# Reading a Nanobody Interface, One Mutant at a Time

The target was a DUF861 domain-containing protein from Alphaproteobacteria; DUF stands for "domain of unknown function". The binder was a nanobody, a single antibody domain of 125 residues that meets its target mainly through three loops, CDR1, CDR2 and CDR3. No binding was measured for any of this: the structures and the effects described are all computed predictions, and whether any of these designs really binds is unknown.

Target sequence: MTSRTILHQTDITNAPLIPAGQRKGRGAGDPQLRVMPIDTGSSGRIGLWECAPGGWPVIDRIDTEVCYTLSGRATLTDQDSGWAVEVAQGDLVILSVGWTCRWDVISPVTNIYVIF

Starting nanobody sequence: DVQLVESGGGSVQAGGSLRLSCAASGKIFSKYAVGWFRQAPGKEREGVAAGSGNGGWTYYADSVKGRFTVSLDNAENTVYLQMNSLKPEDTALYYCAAARDLFDLVSNPRFIAYWGQGTQVTVSS

This is the structural model for those sequences.
């Protein structure tokens, strides 16, 4: 374990996001993903991700992901019921183990993520 | 409990093609994403290409986009790396790797669970 990590607002705003591939949307665009992992030495994954407009499915999640949206807009749709929710700046969403849903990014979204 | 075995390396002239294979023990693709890394002499190991399941996510390093293609064969429990238009800069030891998901392969390499032993690719000018 390192001692501590602090990112100030300007570090987050100017984060050096690197290309992390592309989601395959199967007709809903193939949105580009960029990330900045923050290495804490912990068992969890922490960082920032940004995704261009487009959509993709999430099938039977193996972990929990907490996303706090810094900017942009997206819709999350539960695949079984079709129930949908919009996430936007200031929203916190928890993607639970086992959930099957669909992301649809409407304007480029930047999230803080914690995955465990 | 997972073993990854690379094959298909060798020597080729610049402009040529090679296809690498990574065979996995057991039914790895129901639990893991698989990708390819390489390490040239004197350099850090770098991610080259990765894919998950039936194409839900792909990653290619900028240096290989348009030239390399990753594909998965779940029935054969094998991942492939098709390498076209090879350059001397592609000379490296190529490894396959498995992680819980592709996010770890591209973003969190310390969470990569299994590595193969590597296969050498040498591209002569």
């Amino acid at each position: 374990m390192t001692s501590r990590t602090i990112l100030h607002q300007t570090d987050i705003t100017n984060a050096p996001l690197i290309p992390a591939g592309q989601r395959k949307g199967r007709g809903a665009g193939d949105p580009q993903l960029r990330v900045m992992p923050i290495d804490t030495g912990s068992s969890g994954r922490i960082g920032l991700w940004e995704c261009a407009p487009g959509g993709w499915p999430v099938i039977d999640r193996i972990d929990t992901e907490v996303c706090y949206t810094l900017s942009g807009r997206a819709t999350l749709t539960d695949q079984d019921s079709g129930w949908a929710v919009e996430v936007a700046q200031g929203d916190l969403v928890i993607l639970s183990v086992g959930w099957t849903c669909r992301w649809d990014v409407i304007s480029p979204v930047t999230n803080i993520y914690v995955i465990f | 409990d997972v073993q990854l075995v690379e094959s298909g390396g060798g020597s080729v002239q610049a402009g040529g093609s090679l296809r690498l294979s990574c065979a996995a023990s057991g039914k790895i693709f129901s639990k893991y994403a698989v990708g390819w890394f390489r390490q040239a002499p004197g350099k850090e190991r770098e991610g080259v290409a990765a894919g998950s399941g039936n194409g839900g996510w792909t990653y290619y390093a900028d240096s290989v986009k348009g030239r390399f293609t990753v594909s998965l064969d779940n029935a054969e429990n094998t991942v492939y790396l098709q390498m076209n238009s090879l350059k001397p800069e592609d000379t490296a030891l190529y490894y396959c790797a498995a992680a819980r998901d592709l996010f770890d392969l591209v973003s969190n390499p310390r969470f990569i669970a299994y590595w193969g032993q590597g296969t050498q690719v040498t591209v002569s000018s």

Residues are numbered sequentially along each chain, so the nanobody numbers do not follow an antibody numbering scheme.

The site on the target was built largely from strands. One part ran from Ile18 through Pro19, Ala20, Gly21, Gln22 and Arg23 to the loop residues Lys24 and Arg26. Beside it lay a greasy patch that included Leu33, Val35, Pro37, Trp49, Tyr113 and Ile115. Charge was scattered around these surfaces, with basic Arg45 in a strand and acidic Asp39 and Asp63 in loops.

In the starting design, CDR2 of the nanobody ran along the first part. Its Gly56 and Thr58 made backbone-to-backbone hydrogen bonds with target Lys24 and Gln22, and its Trp57 and Tyr59 lay over the strand. CDR3 covered the rest: Phe103 sat on the greasy patch, Asp104 formed a salt bridge with target Arg45, and Arg110 formed one with target Asp39.

Each mutant below was made from the parent sequence, meaning the best design up to that point, and was compared with it.

## 1. Mutant Y59T

The mutation Y59T replaced a CDR2 tyrosine with threonine, and predicted affinity was far lower. The parent sequence stayed as it was. In the parent, Tyr59 of the nanobody rested on target Ala20 and Gly21, two small residues that leave room for a broad ring. With Thr59, the model no longer settled on a reliable placement for the nanobody. Threonine is much smaller and has no aromatic ring, so the likely cause is lost contact surface.

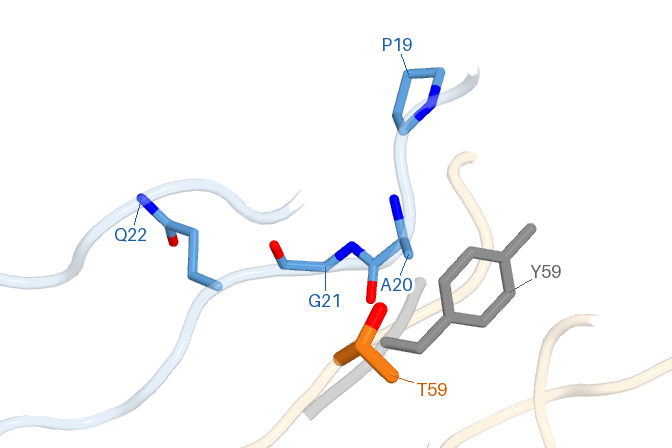
Y59T in close-up, with the old side chain in gray, the new one in orange and target residues Pro19, Ala20, Gly21 and Gln22 in blue. In every panel, a dashed line is a polar contact in that particular model; a bond that most other predictions lack is treated as absent in the text.

## 2. Mutant G56D

Here G56D gave a CDR2 glycine an acidic side chain. The mutant was superior by the score and became the new parent sequence. Gly56 had touched the target only through its backbone, in a hydrogen bond with Lys24, and Asp56 kept that bond. Around it, Phe103 gained contact with target Ala20, while Trp57 lost Leu33, Thr58 lost Lys24, and Arg100 moved out of its unfavorable closeness to Arg45. The stretch of target facing position 56 is rich in basic residues, so a negative charge probably suited it better than no side chain at all.

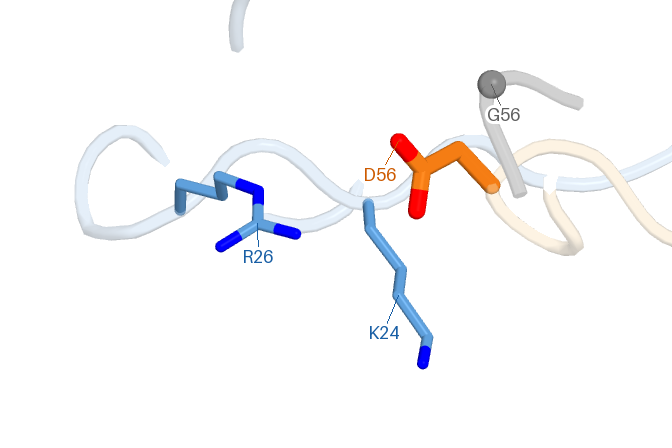
G56D in close-up, with target residues Lys24 and Arg26.

## 3. Mutant D56G, F111G

This mutant carried two mutations, D56G in CDR2 and F111G in CDR3. It brought a large predicted loss, and the parent sequence was kept. Asp56 had held its backbone hydrogen bond with target Lys24, while Phe111 had lain against target Ser43 and Arg45. With glycine at both places, no dependable arrangement of the two proteins emerged. Both mutations removed a whole side chain, which probably cost contact and charge together, but the pair cannot show how much each one mattered.

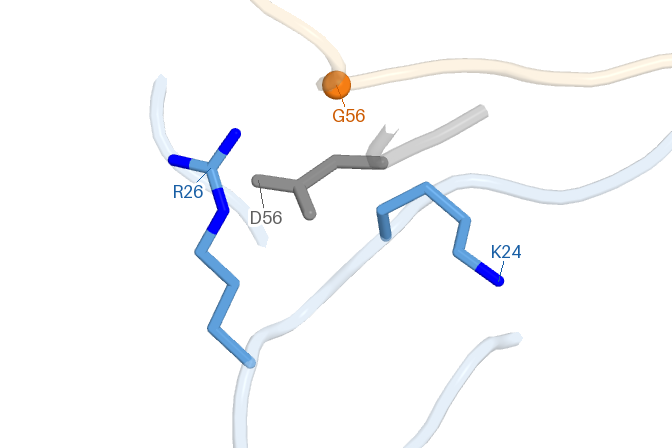
The D56G half of the double mutant in close-up, with target residues Lys24 and Arg26.

## 4. Mutant D101F, N108L

Two CDR3 mutations were made together, D101F and N108L, and predicted affinity was higher. Both were carried into the new parent sequence. Asp101 had made no steady contact with the target, and Asn108 had only grazed Pro37 and Tyr113. Afterward, Phe101 lay against target Arg45 and Ile115, and Leu108 sat on Pro37. Elsewhere, Thr58 regained contact with Lys24, and Phe111 reached Asp39. Swapping two polar side chains for larger nonpolar ones probably suited the greasy surface here, although this mutant alone cannot divide the gain between them.

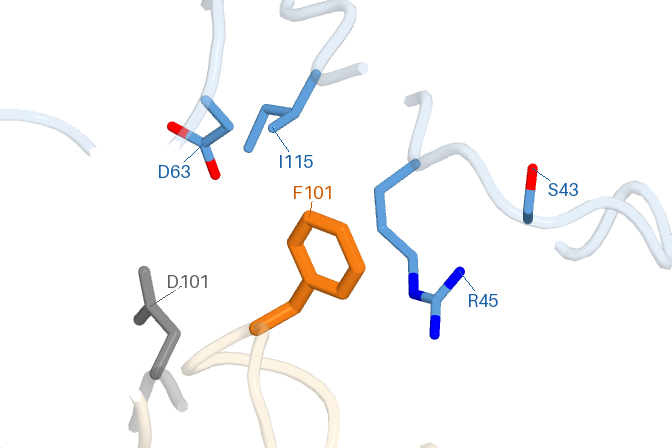
The D101F half of the double mutant in close-up, with target residues Ser43, Arg45, Asp63 and Ile115.

## 5. Mutant D56Y, F103L

D56Y in CDR2 was combined with F103L in CDR3, and the result was inferior by the score, by a wide margin. The parent sequence did not change. By this stage Asp56 formed a salt bridge with target Arg23, kept its backbone hydrogen bond with Lys24 and touched Pro57. Phe103 was in contact with Ala20, Leu33, Val35, Trp49 and Tyr113. The model found no trustworthy placement for the mutant. Tyrosine cannot replace the negative charge of aspartate, and leucine lacks the ring of phenylalanine; either change could have done the damage, and this pair does not separate them.

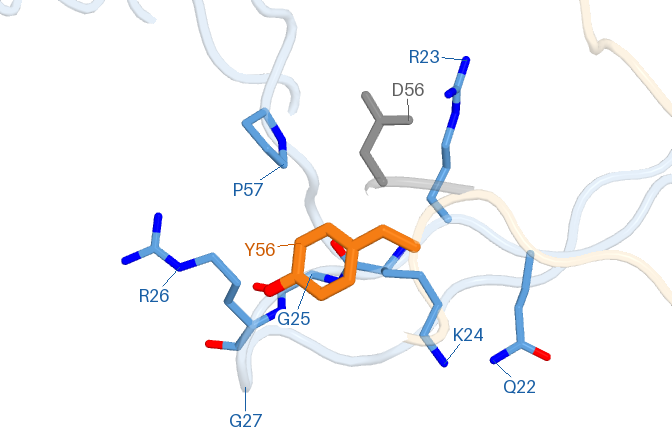
D56Y in close-up, laid onto the pose of the earlier design, with target residues Gln22, Arg23, Lys24, Gly25, Arg26, Gly27 and Pro57.

## 6. Mutant T58R

T58R put a long, positively charged side chain into CDR2. Predicted affinity was far lower, so the parent sequence stayed in place. Thr58 had shared a backbone-to-backbone hydrogen bond with target Gln22 and had rested on Lys24. Once arginine was there, the predicted complex was no longer well defined. The probable reason is repulsion, since the mutation set one positive charge beside another, that of target Lys24.

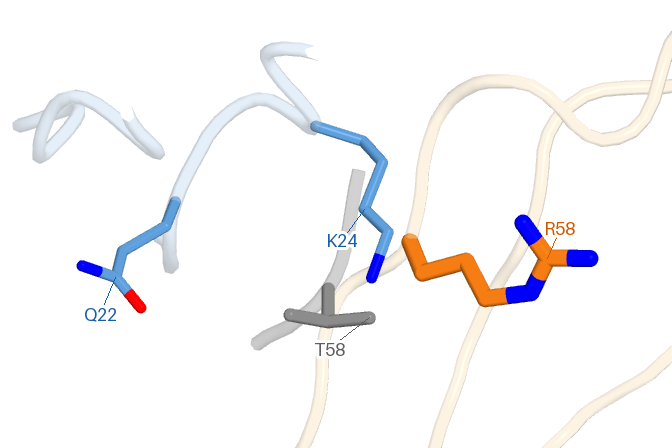
T58R in close-up, with target residues Gln22 and Lys24.

## 7. Mutant D104N

The CDR3 mutation D104N exchanged aspartate for asparagine, its neutral near-twin in size. A large predicted loss followed, and the parent sequence was retained. Asp104 had formed a salt bridge with target Arg45. For the mutant, the model offered no pose worth relying on. Because the two side chains differ so little in size, the missing negative charge is the likeliest explanation.

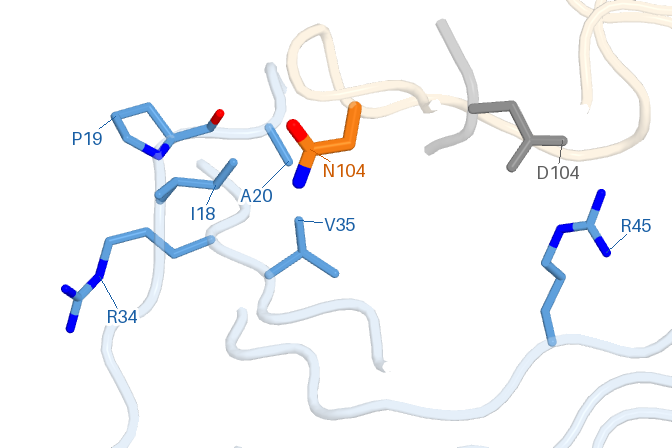
D104N in close-up, laid onto the pose of the earlier design, with target residues Ile18, Pro19, Ala20, Arg34, Val35 and Arg45.

## 8. Mutant R100T

With R100T, a long basic side chain in CDR3 became a short neutral one. The mutant was far inferior by the score, and the parent sequence went forward unaltered. Arg100 had rested on target Ile62, and Thr100 still did. The listed contacts therefore do not explain the size of the loss; they show only that touching Ile62 was not enough to preserve the prediction.

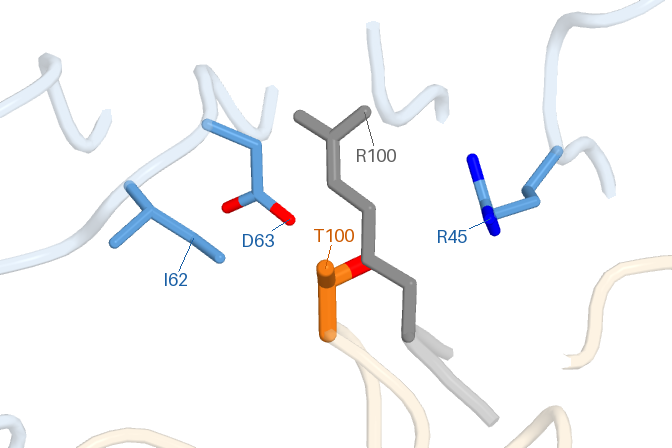
R100T in close-up, with target residues Arg45, Ile62 and Asp63.

## 9. Mutant S107G

S107G removed a small polar side chain from CDR3, and predicted affinity was essentially unchanged. The mutation was not carried forward. Ser107 had only brushed target Ile18 and Pro37, and Gly107 made no steady contact at all. With so little contact to lose, a flat result is unsurprising.

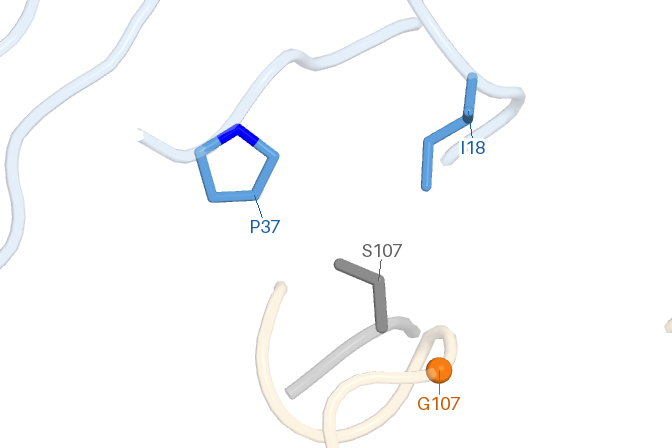
S107G in close-up, with target residues Ile18 and Pro37.

## 10. Mutant F103I

F103I kept a nonpolar side chain in CDR3 but gave up its aromatic ring. The result was a large predicted loss, and the parent sequence remained the reference. Phe103 had reached target Ala20, Leu33, Val35, Trp49 and Tyr113, more residues than most positions touched. With Ile103, confidence in the modelled complex was lost. Isoleucine is greasy too, so the likely shortfall was in size and aromatic surface.

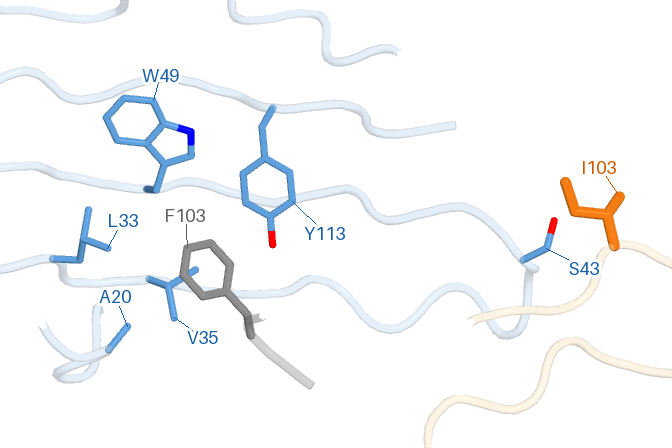
F103I in close-up, laid onto the pose of the earlier design, with target residues Ala20, Leu33, Val35, Ser43, Trp49 and Tyr113.

## 11. Mutant F101S

F101S replaced the CDR3 phenylalanine with a small polar residue, and predicted affinity was lower, though the drop was not among the large ones. The parent sequence was kept. Phe101 had lain on target Arg45 and Ile115, and Ser101 held neither contact steadily. The surroundings also rearranged: Asp56 exchanged its salt bridge with Arg23 for one with Arg26, Trp57 gained Gly21 and Ser107 gained Pro37, while Thr58 lost Lys24 and Phe103 lost Ala20. Serine was probably too small to cover the surface that phenylalanine had covered.

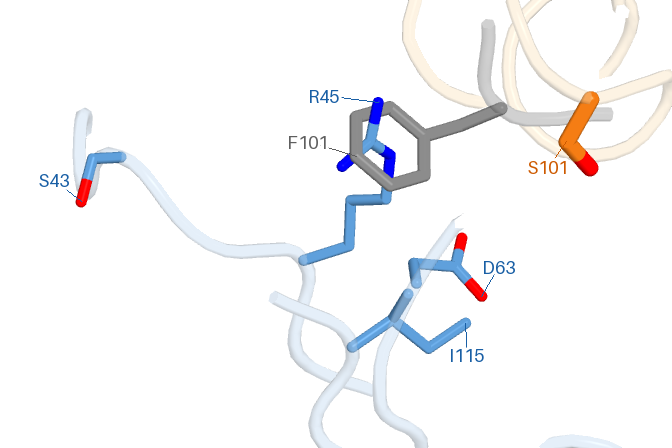
F101S in close-up, with target residues Ser43, Arg45, Asp63 and Ile115.

## 12. Mutant F101L

At the same position, F101L brought in a nonpolar side chain without a ring. The predicted loss was large, and the parent sequence stood. Leu101 still touched target Arg45 and Ile115, as Phe101 had, but the whole pose shifted. Asp56 lost its salt bridge with Arg23, Thr58 its contact with Lys24, and Phe111 its contact with Asp39. Those distant losses fit a poorer result, yet the contacts do not say why leucine should have disturbed the pose, or why it fared worse than serine.

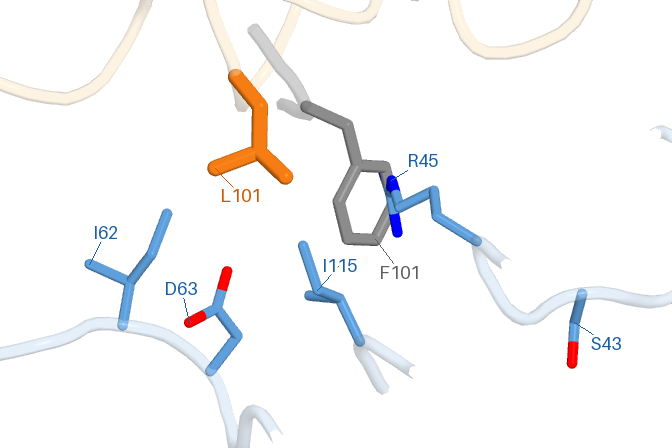
F101L in close-up, with target residues Ser43, Arg45, Ile62, Asp63 and Ile115.

## 13. Mutant D56P

D56P set a rigid, uncharged proline into CDR2, and the mutant was far inferior by the score. The parent sequence was unchanged. Asp56 had paired its charge with target Arg23, held Lys24 through a backbone hydrogen bond and touched Pro57. No convincing arrangement was predicted with Pro56. The lost negative charge opposite Arg23 probably contributed, as this time position 56 was changed on its own.

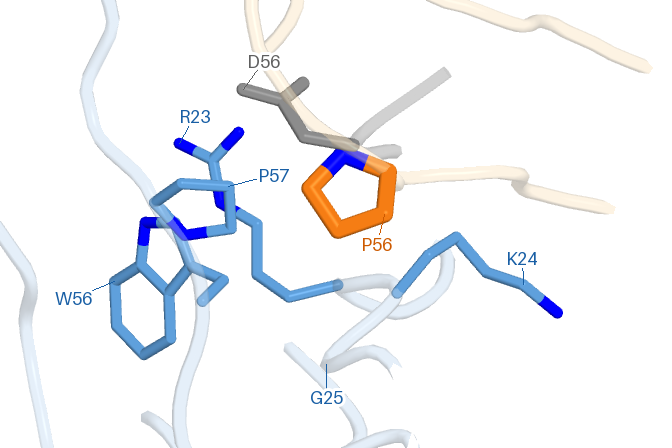
D56P in close-up, laid onto the pose of the earlier design, with target residues Arg23, Lys24, Gly25, Trp56 and Pro57.

## 14. Mutant F111K

F111K exchanged an aromatic side chain in CDR3 for a long basic one. This was a predicted gain, and the mutant became the parent sequence. Phe111 had lain on target Asp39, Gly41 and Arg45. Lys111 formed a salt bridge with Asp39 and still rested against Arg45, although that placed two positive charges near each other. The new attraction to Asp39 presumably outweighed the repulsion.

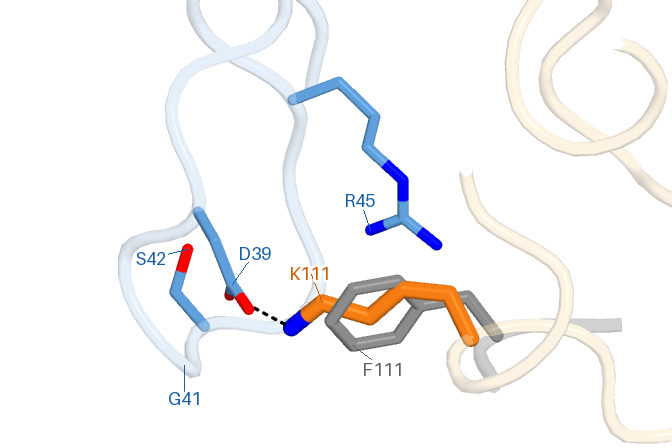
F111K in close-up, with target residues Asp39, Gly41, Ser42 and Arg45.

## 15. Mutant F101N, K111G

Two CDR3 mutations, F101N and K111G, were tested together, and predicted affinity fell far below that of the parent sequence, which was kept. Asn101 still touched target Arg45 but lost Ile115. Gly111 lost the salt bridge with Asp39 and merely skimmed Arg45. Phe103 also let go of Leu33, and Leu108 of Pro37. Less nonpolar surface and one charge pair fewer both probably counted, but their shares cannot be told apart.

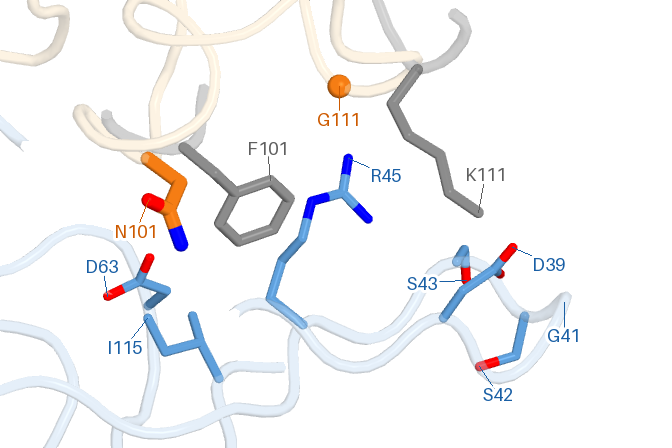
F101N and K111G in close-up, with target residues Asp39, Gly41, Ser42, Ser43, Arg45, Asp63 and Ile115.

## 16. Mutant T58I

T58I made CDR2 greasier at a position that had already been tested with arginine. The score barely separated this mutant from the parent sequence, which was retained. Ile58 kept the backbone-to-backbone hydrogen bond with target Gln22 and added side-chain contact with Gln22 and Lys24. That extra contact brought no clear predicted benefit. A neutral side chain was evidently tolerated beside Lys24, which fits the idea that charge was the trouble with arginine.

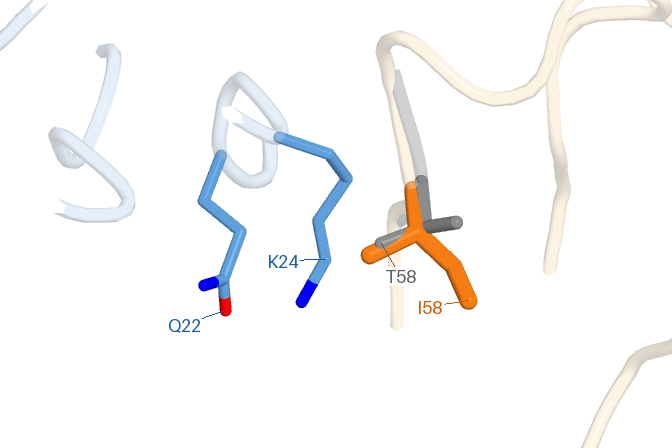
T58I in close-up, with target residues Gln22 and Lys24.

## 17. Mutant V34M, F103Y

V34M in CDR1 was paired with F103Y in CDR3, and predicted affinity held level. Neither mutation was carried forward. Position 34 made no steady contact with the target before or after. Tyr103 kept the contacts of Phe103 with Ala20, Leu33, Val35 and Trp49, and added a hydrogen bond to Trp49. Tyrosine retains the aromatic ring, which probably explains why it was accepted here, though a small effect of one mutation could have hidden an opposite effect of the other.

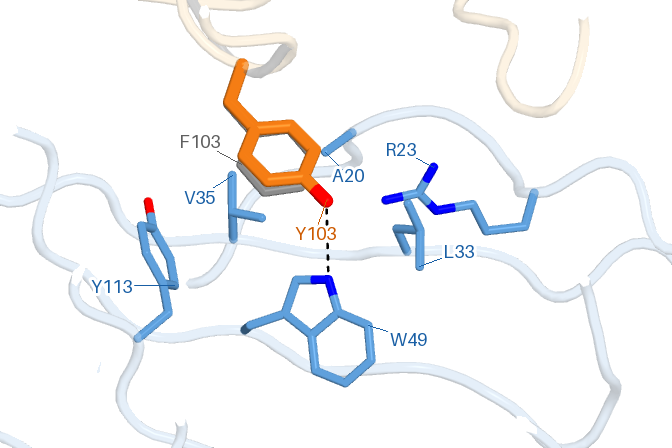
The F103Y half of the double mutant in close-up, with target residues Ala20, Arg23, Leu33, Val35, Trp49 and Tyr113.

## 18. Mutant F29L

F29L changed a CDR1 residue, and the score showed no real difference. The parent sequence was kept. Neither Phe29 nor Leu29 made steady contact with the target, so a neutral result agrees with the modelled interface.

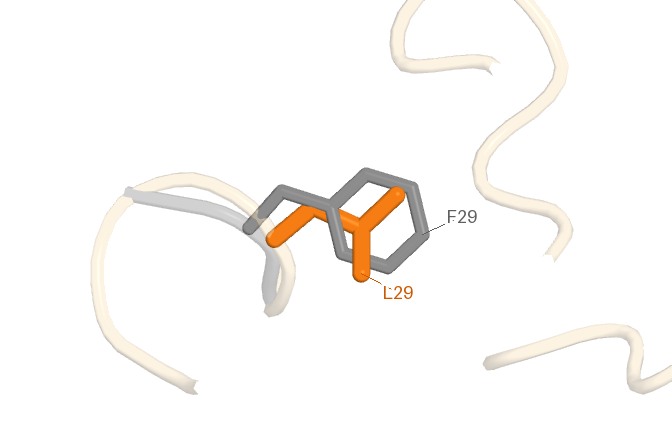
F29L in close-up, where no target residue lies near enough to be drawn.

## The best design and what this target wants

The overall best design was the mutant that introduced F111K. It carried G56D, D101F, N108L and F111K, and its predicted affinity was far higher than that of the starting nanobody.

Final nanobody sequence: DVQLVESGGGSVQAGGSLRLSCAASGKIFSKYAVGWFRQAPGKEREGVAAGSGNGDWTYYADSVKGRFTVSLDNAENTVYLQMNSLKPEDTALYYCAAARFLFDLVSLPRKIAYWGQGTQVTVSS

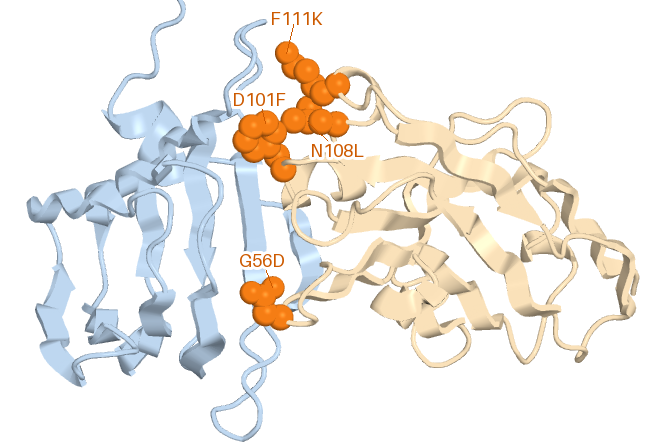
The whole final complex, with the target in pale blue, the nanobody in pale orange and the side chains that differ from the start as orange spheres.

The predictions favored a nanobody that matched this site in two ways, with aromatic surface over its greasy parts and charges placed opposite its charged residues.

In CDR2, position 56 favored aspartate, which in the final model paired with target Arg23 and kept a backbone hydrogen bond with Lys24. Glycine was weaker there, and proline was much worse. Position 58 accepted threonine or isoleucine, but arginine beside Lys24 was best avoided. Position 59 called for tyrosine over Ala20 and Gly21, and threonine was a poor substitute.

In CDR3, position 103 needed an aromatic ring over Ala20, Leu33, Val35 and Trp49. Phenylalanine served well, tyrosine appeared acceptable when tested alongside V34M, and isoleucine did not suffice. Position 101 favored phenylalanine against Arg45 and Ile115; serine and leucine were both worse, for reasons the contacts only partly reveal. Leucine at 108 lay on Pro37, but its benefit was never separated from that of Phe101.

Charge mattered just as much. Position 104 needed the negative charge of aspartate opposite Arg45, since neutral asparagine failed in the predictions. Lysine at 111 suited Asp39 better than phenylalanine did, while glycine there appeared only in poorly ranked pairs. Arginine at 100 was worth keeping, even though its contacts do not explain why.

Positions 29 and 107 looked tolerant, offering little to gain or lose. Trp57, Val106 and Arg110 of the nanobody also touched the target in the final model but were never varied, so their importance remains an open question.